The target is a DUF3572 domain-containing protein from Shinella.

Target sequence: MKRQKETPAREDADATALSILGWLAGEPELLSRFLALTGVAPGEVRNAVNDHGFLAGLVDFLMEHEPTLLAFSAATGIQPEAVVHAHAVLSGPHGGGDF

Starting nanobody sequence: QVQLVESGGGLVQAGGSLRLSCAASGLTDSIFVMGWFRQAPGKEREFVAAILLGVFPNYADSVKGRFTISRDNSKNTQYLQMNSLKPEDTAVYYCAAGVTVFVIREEYYDYWGQGTQVTVSS

Every structure and every change in binding described here is computed, not measured.

The first round makes the substitution L53M in the binder's CDR2, and there is reason to expect much stronger binding from it. L53 has no stable contact with the target, whereas methionine brushes target L18, L21 and V49. Its longer, more flexible chain may reach these hydrophobic residues more easily, although such light contact hardly explains so large a gain. Binder V103 also loses its backbone hydrogen bond to target A25. The variant becomes the parent, the design on which the next substitution is made.

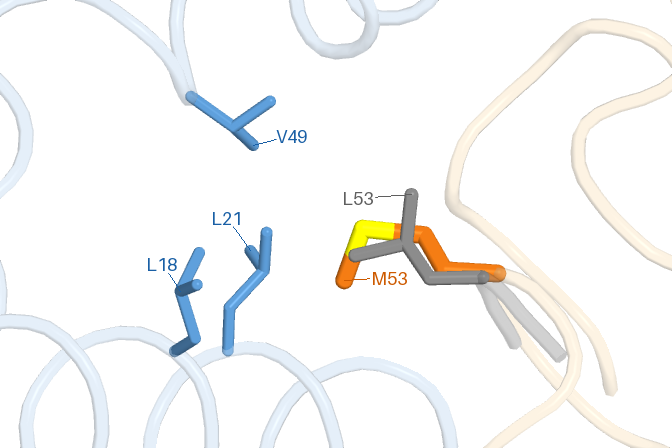
L53M beside target L18, L21 and V49, with the old side chain in gray, the new one in orange and target residues in blue. Only one of the repeated predictions is pictured each time, with dashes for its possible hydrogen bonds; the description keeps to bonds found in a majority of the models.

Next comes F32E in CDR1, and in silico its affinity declines relative to the parent. F32 rests against target V45 and R46. Glutamate stays against R46 and forms a salt bridge with it, but gives up V45. Elsewhere, binder V103 regains its bond to target A25 and binder T100 leaves target P42. Pairing the charges apparently does not repay the loss of the ring's broad nonpolar surface, so F32 stays.

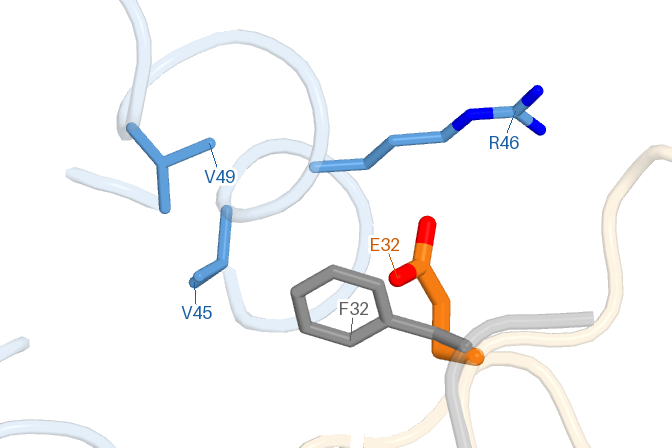
F32E with target V45, R46 and V49.

With V101Y in CDR3, predicted binding weakens sharply. V101 nestles among target L21, L31, P42 and V45, a hydrophobic cluster well suited to a compact aliphatic side chain. The tyrosine variant cannot be placed on the target with confidence, so its contacts are unknown. A reasonable inference is that the large ring does not fit.

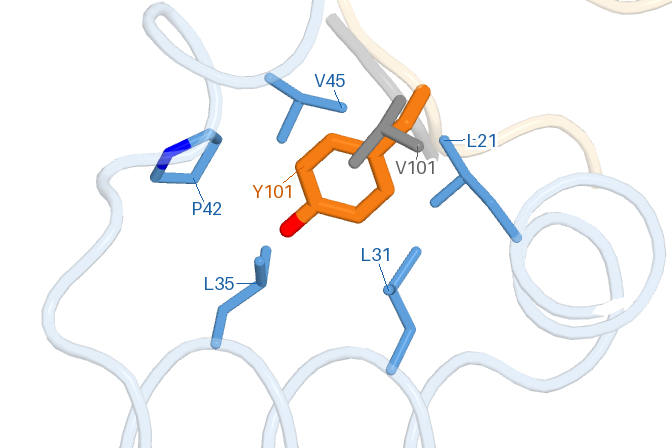
V101Y among target L21, L31, L35, P42 and V45.

V103S, also in CDR3, is expected to weaken binding greatly. The valine lies against target A25, making a small nonpolar contact, and the serine variant yields no reliable bound structure. A smaller, polar side chain may cover the alanine poorly or let the loop change shape, but there are no new contacts to decide between these ideas.

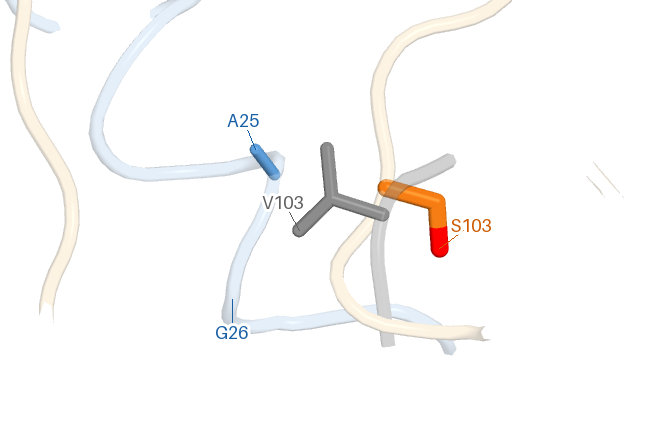
V103S next to target A25 and G26.

The following round tries I104L in CDR3, and all told, the variant is predicted to bind more strongly. Isoleucine contacts target G26, while leucine keeps that contact and extends to target P28. The two side chains are equal in size and differ in where they branch, so leucine may simply sit better here. Whether the added contact causes the gain is uncertain. I104L joins L53M in the parent.

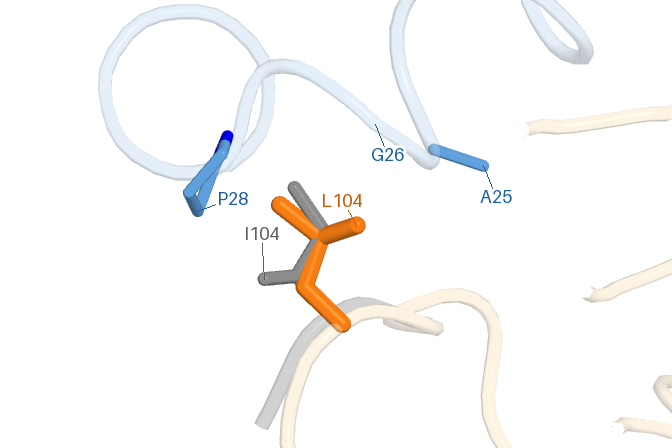
I104L with target A25, G26 and P28.

Under V101F, modelled binding to the target is far worse. Valine's fit among target L21, L31, P42 and V45 gives way to a complex with no trustworthy arrangement. Phenylalanine lacks tyrosine's hydroxyl and still fares badly, which points to the bulk of the ring rather than to polarity.

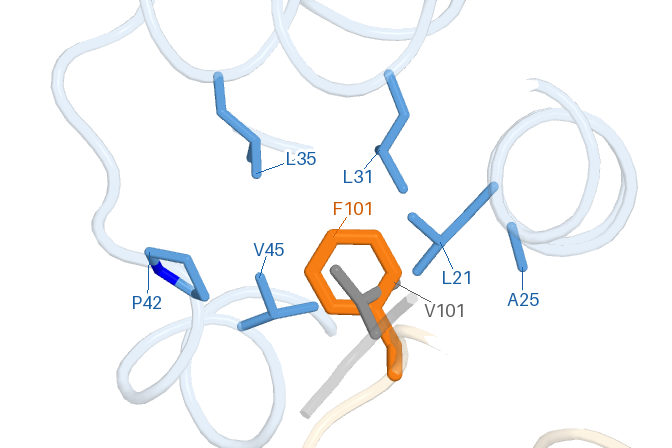
V101F surrounded by target L21, A25, L31, L35, P42 and V45.

For V101L, there is reason to expect much weaker binding. Leucine is aliphatic like valine, yet no dependable placement emerges to replace the contacts with target L21, L31, P42 and V45. Hydrophobicity alone seems insufficient. Valine branches at the beta carbon, next to the backbone, while leucine branches one carbon farther out, where the site may have less room.

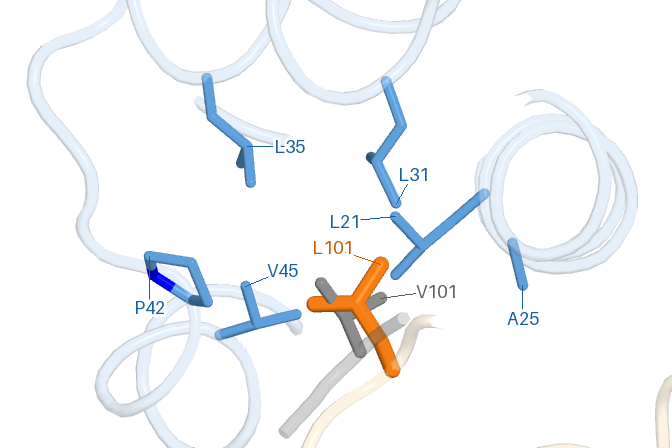
V101L among target L21, A25, L31, L35, P42 and V45.

Back in CDR2, the F56S variant's affinity in silico falls far below the parent's. The F56 ring lies across L18, S19 and G22 on a target helix, where glycine's lack of a side chain leaves room for a flat group. Serine only grazes these residues, and binder L52 shifts from target L21 to A25. The likely cost is the surface that the ring buries.

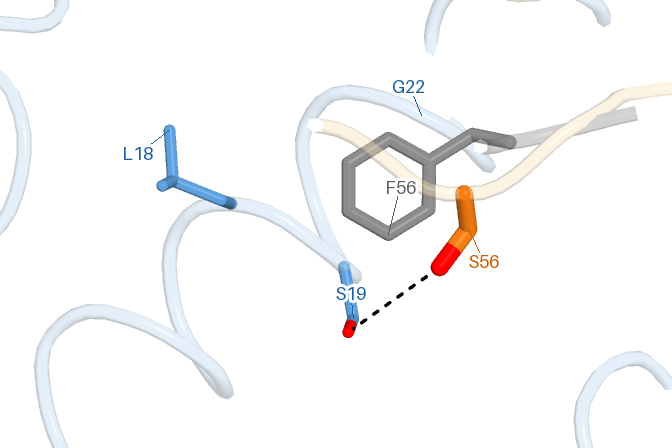
F56S facing target L18, S19 and G22.

With L52V in CDR2, predicted binding holds steady. Leucine contacts target L21, and the shorter valine contacts target G22 instead. Binder D29 and S30 gain backbone hydrogen bonds to target R46, and binder V103 recovers its bond to target A25, while binder F102 loses touch with target S32. These shifts may offset one another, and extra hydrogen bonds in a model need not signal an improvement. The parent keeps L52.

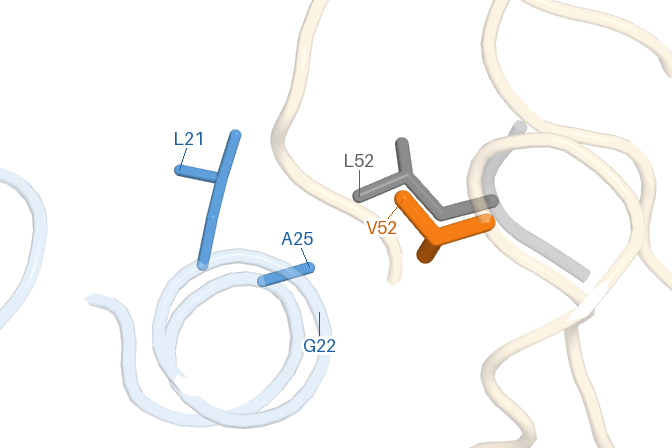
L52V near target L21, G22 and A25.

V101Y, tried again on the parent that now carries I104L, is expected to weaken binding severely. As before, valine sits among target L21, L31, P42 and V45, and the tyrosine variant finds no convincing position. The nearby change in CDR3 does not appear to make room for a ring.

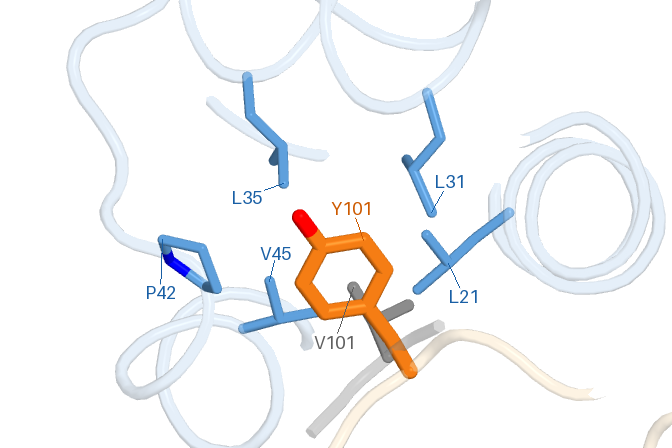
V101Y with target L21, L31, L35, P42 and V45.

The next round makes F32N, and all told, this variant binds much more weakly in the model. Asparagine hydrogen bonds to target R46 but loses the ring's packing against V45 and R46. Binder I31 and M53 also pick up contacts with R46, and binder V103 regains its bond to target A25. However, binder V101 loses target L21 and P42, and binder F102 loses target L35. This suggests that F32 both supplies its own packing and helps keep CDR3 seated.

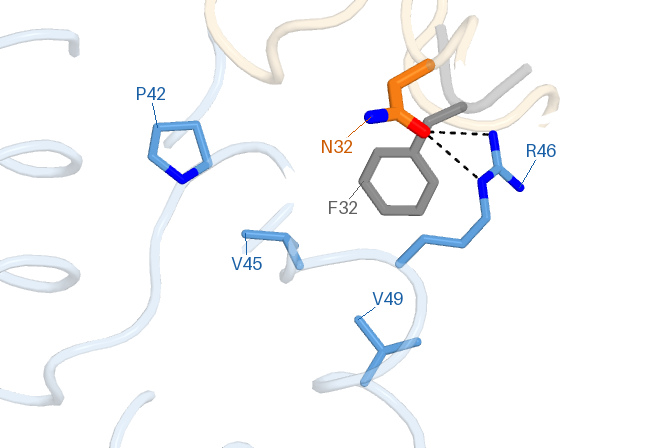
F32N beside target P42, V45, R46 and V49.

Under L104T, computed binding is essentially unaffected. Threonine keeps the contact with target G26 and drops the one with P28, while the backbone bond between binder V103 and target A25 returns. Reaching P28 therefore seems dispensable, perhaps because the restored bond compensates. The position tolerates a small polar residue, but L104 remains in the parent.

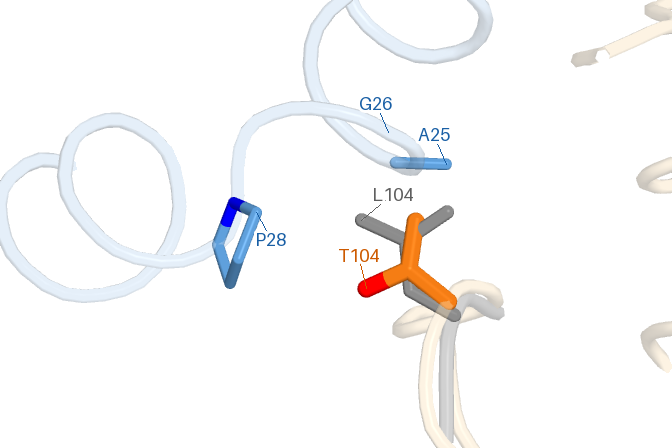
L104T alongside target A25, G26 and P28.

There is reason to expect that F102V, in CDR3, makes binding stronger. The phenylalanine spreads over target P28, L31, S32, L35 and P42, and valine retains only P42. Around it, though, binder V101 gains a backbone-to-backbone hydrogen bond with P42, binder T100 meets target G43, and binder S30 gains a backbone hydrogen bond to target R46. Binder L52 loosens from target L21. The smaller side chain may let the loop settle closer to the target, outweighing its own lost contacts. F102V is carried forward with L53M and I104L.

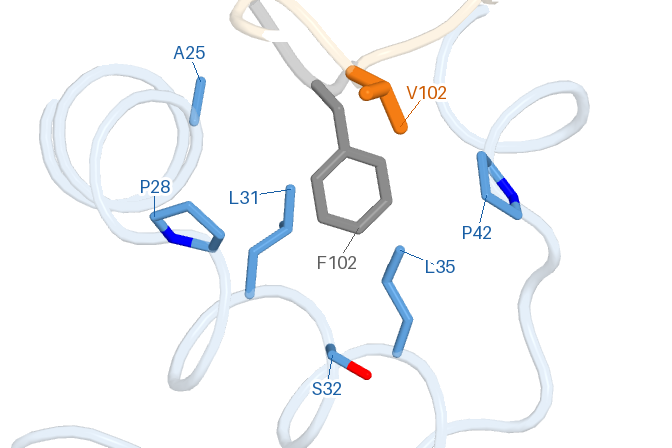
F102V with target A25, P28, L31, S32, L35 and P42.

F32N returns on this new parent, and in silico its affinity drops steeply. F32 still lies against target V45 and R46, and this time the asparagine variant has no reliable bound arrangement at all. A large loss in both backgrounds strengthens the inference that a short polar side chain cannot stand in for the ring.

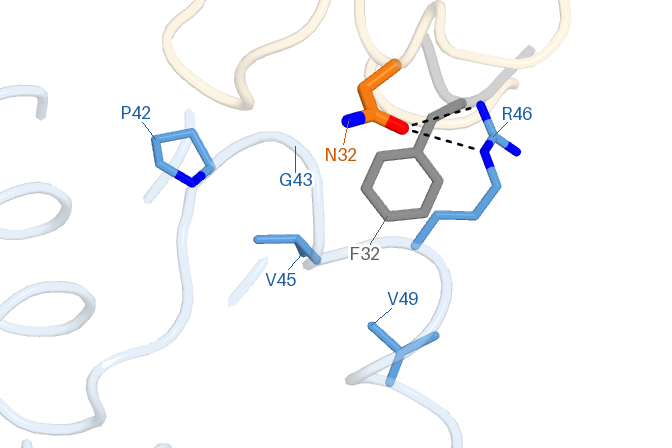
F32N near target P42, G43, V45, R46 and V49.

With L52K, predicted binding weakens drastically. In this parent L52 only skims target L21, G22 and A25, yet the lysine variant cannot be positioned with any certainty. Since valine is tolerated here, the probable difficulty is placing a long, charged side chain against a nonpolar patch. Even a position with little contact can restrict which residues fit.

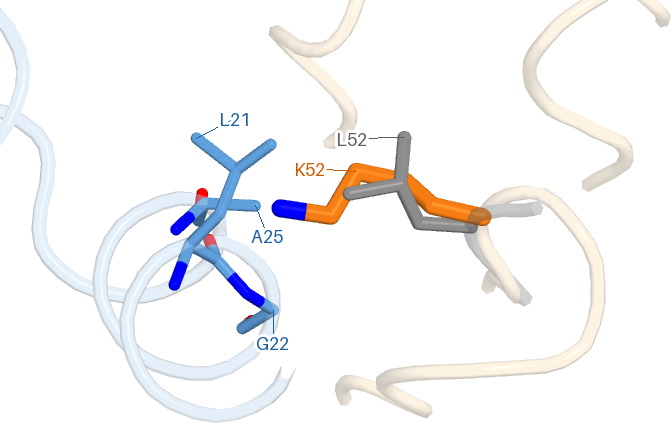
L52K, with the variant overlaid on the parent's pose, beside target L21, G22 and A25.

F56Y is expected to leave binding about as it is. Tyrosine covers target L18, S19 and G22 just as phenylalanine does, and binder L52 regains its packing against target L21. Set beside the serine result, this suggests that the aromatic ring does the work and the hydroxyl adds little. The parent keeps F56.

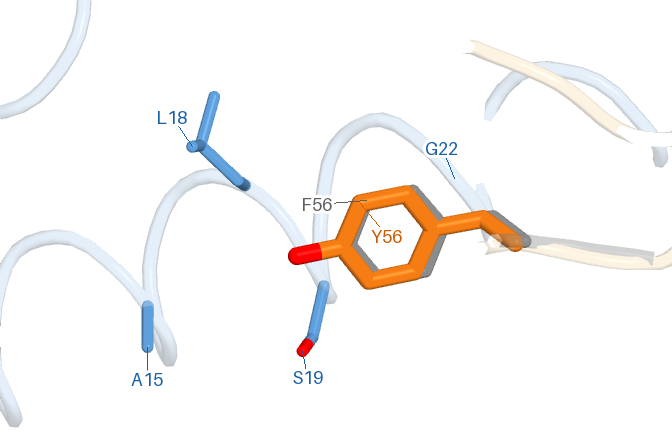
F56Y facing target A15, L18, S19 and G22.

All told, the M53D variant is predicted to bind the target more weakly. M53 now rests against target L18, whereas aspartate makes no lasting contact. A new backbone hydrogen bond between binder D29 and target R46 does not make up the difference. Aspartate is short and charged, so it probably lacks both the reach and the nonpolar character that suit methionine to this spot.

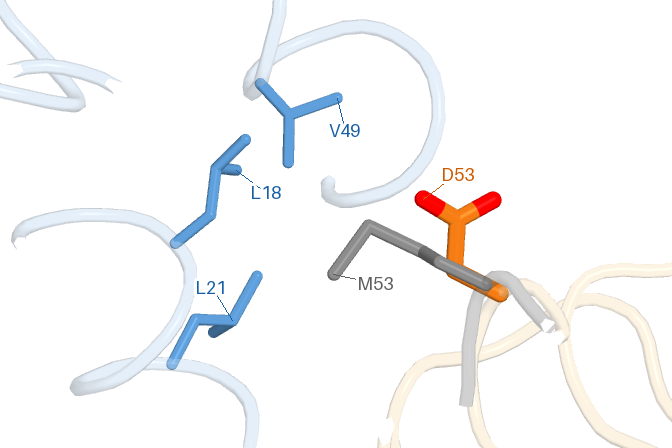
M53D with target L18, L21 and V49.

Under V101I, modelled binding is much the same. Isoleucine preserves the contacts with target L21, L31, P42 and V45, along with the backbone hydrogen bond to P42. It is as large as leucine but shares valine's beta branching, which supports the idea that this site selects for shape. With no clear gain, V101 stays.

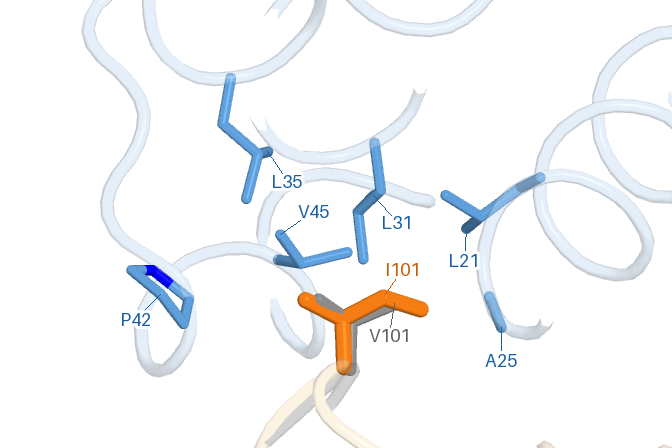
V101I among target L21, A25, L31, L35, P42 and V45.

There is reason to expect that S30I, in CDR1, makes binding neither stronger nor weaker. S30 has a backbone hydrogen bond to target R46, while isoleucine makes only glancing contact with that residue. The bond appears to contribute little, and the substitution is not kept.

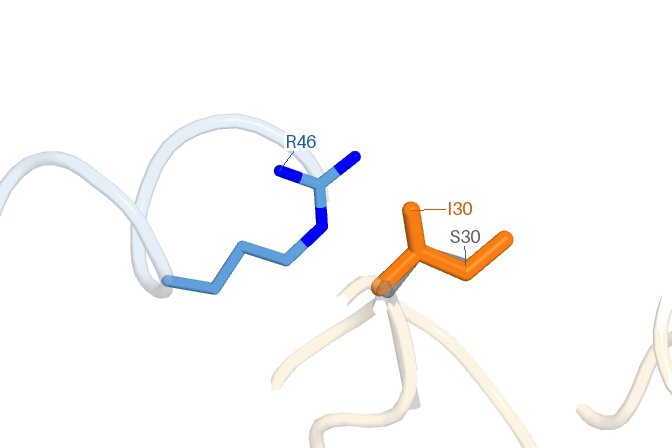
S30I next to target R46.

The best design overall is L53M/F102V/I104L. It is predicted to bind far more strongly than the starting nanobody, and its interface is modelled with confidence.

Final sequence: QVQLVESGGGLVQAGGSLRLSCAASGLTDSIFVMGWFRQAPGKEREFVAAILMGVFPNYADSVKGRFTISRDNSKNTQYLQMNSLKPEDTAVYYCAAGVTVVVLREEYYDYWGQGTQVTVSS

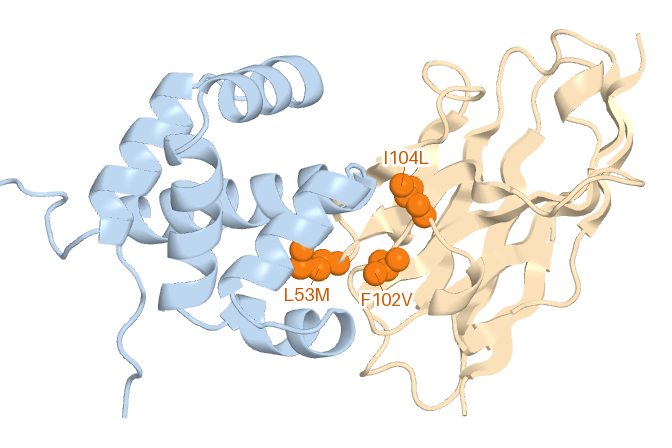
The whole final complex, with the target in pale blue, the binder in pale orange and the side chains changed by L53M/F102V/I104L as orange spheres.

The predictions favor a binder that meets this target's helices with well-fitted nonpolar side chains. Binder position 101 needs a beta-branched aliphatic residue, valine or isoleucine, to sit among target L21, L31, P42 and V45. Aromatic rings carry the other main contacts: phenylalanine at binder position 32 against target V45 and R46, and phenylalanine or tyrosine at binder position 56 over target L18, S19 and G22. Binder N58 hydrogen bonds to the target backbone at G22 and G26, though no round tests its importance.

Around these anchors, the predictions favor methionine at binder position 53 near target L18, leucine or valine at 52, and valine at 103 against target A25. Valine is preferred to phenylalanine at 102, beside target P42, and either leucine or threonine serves at 104, beside target G26. They disfavor leucine or aromatic rings at 101, lysine at 52, aspartate at 53, and serine at 56 or 103. They also disfavor giving up the ring at 32 for a polar side chain, even one that offers target R46 a hydrogen bond or a salt bridge.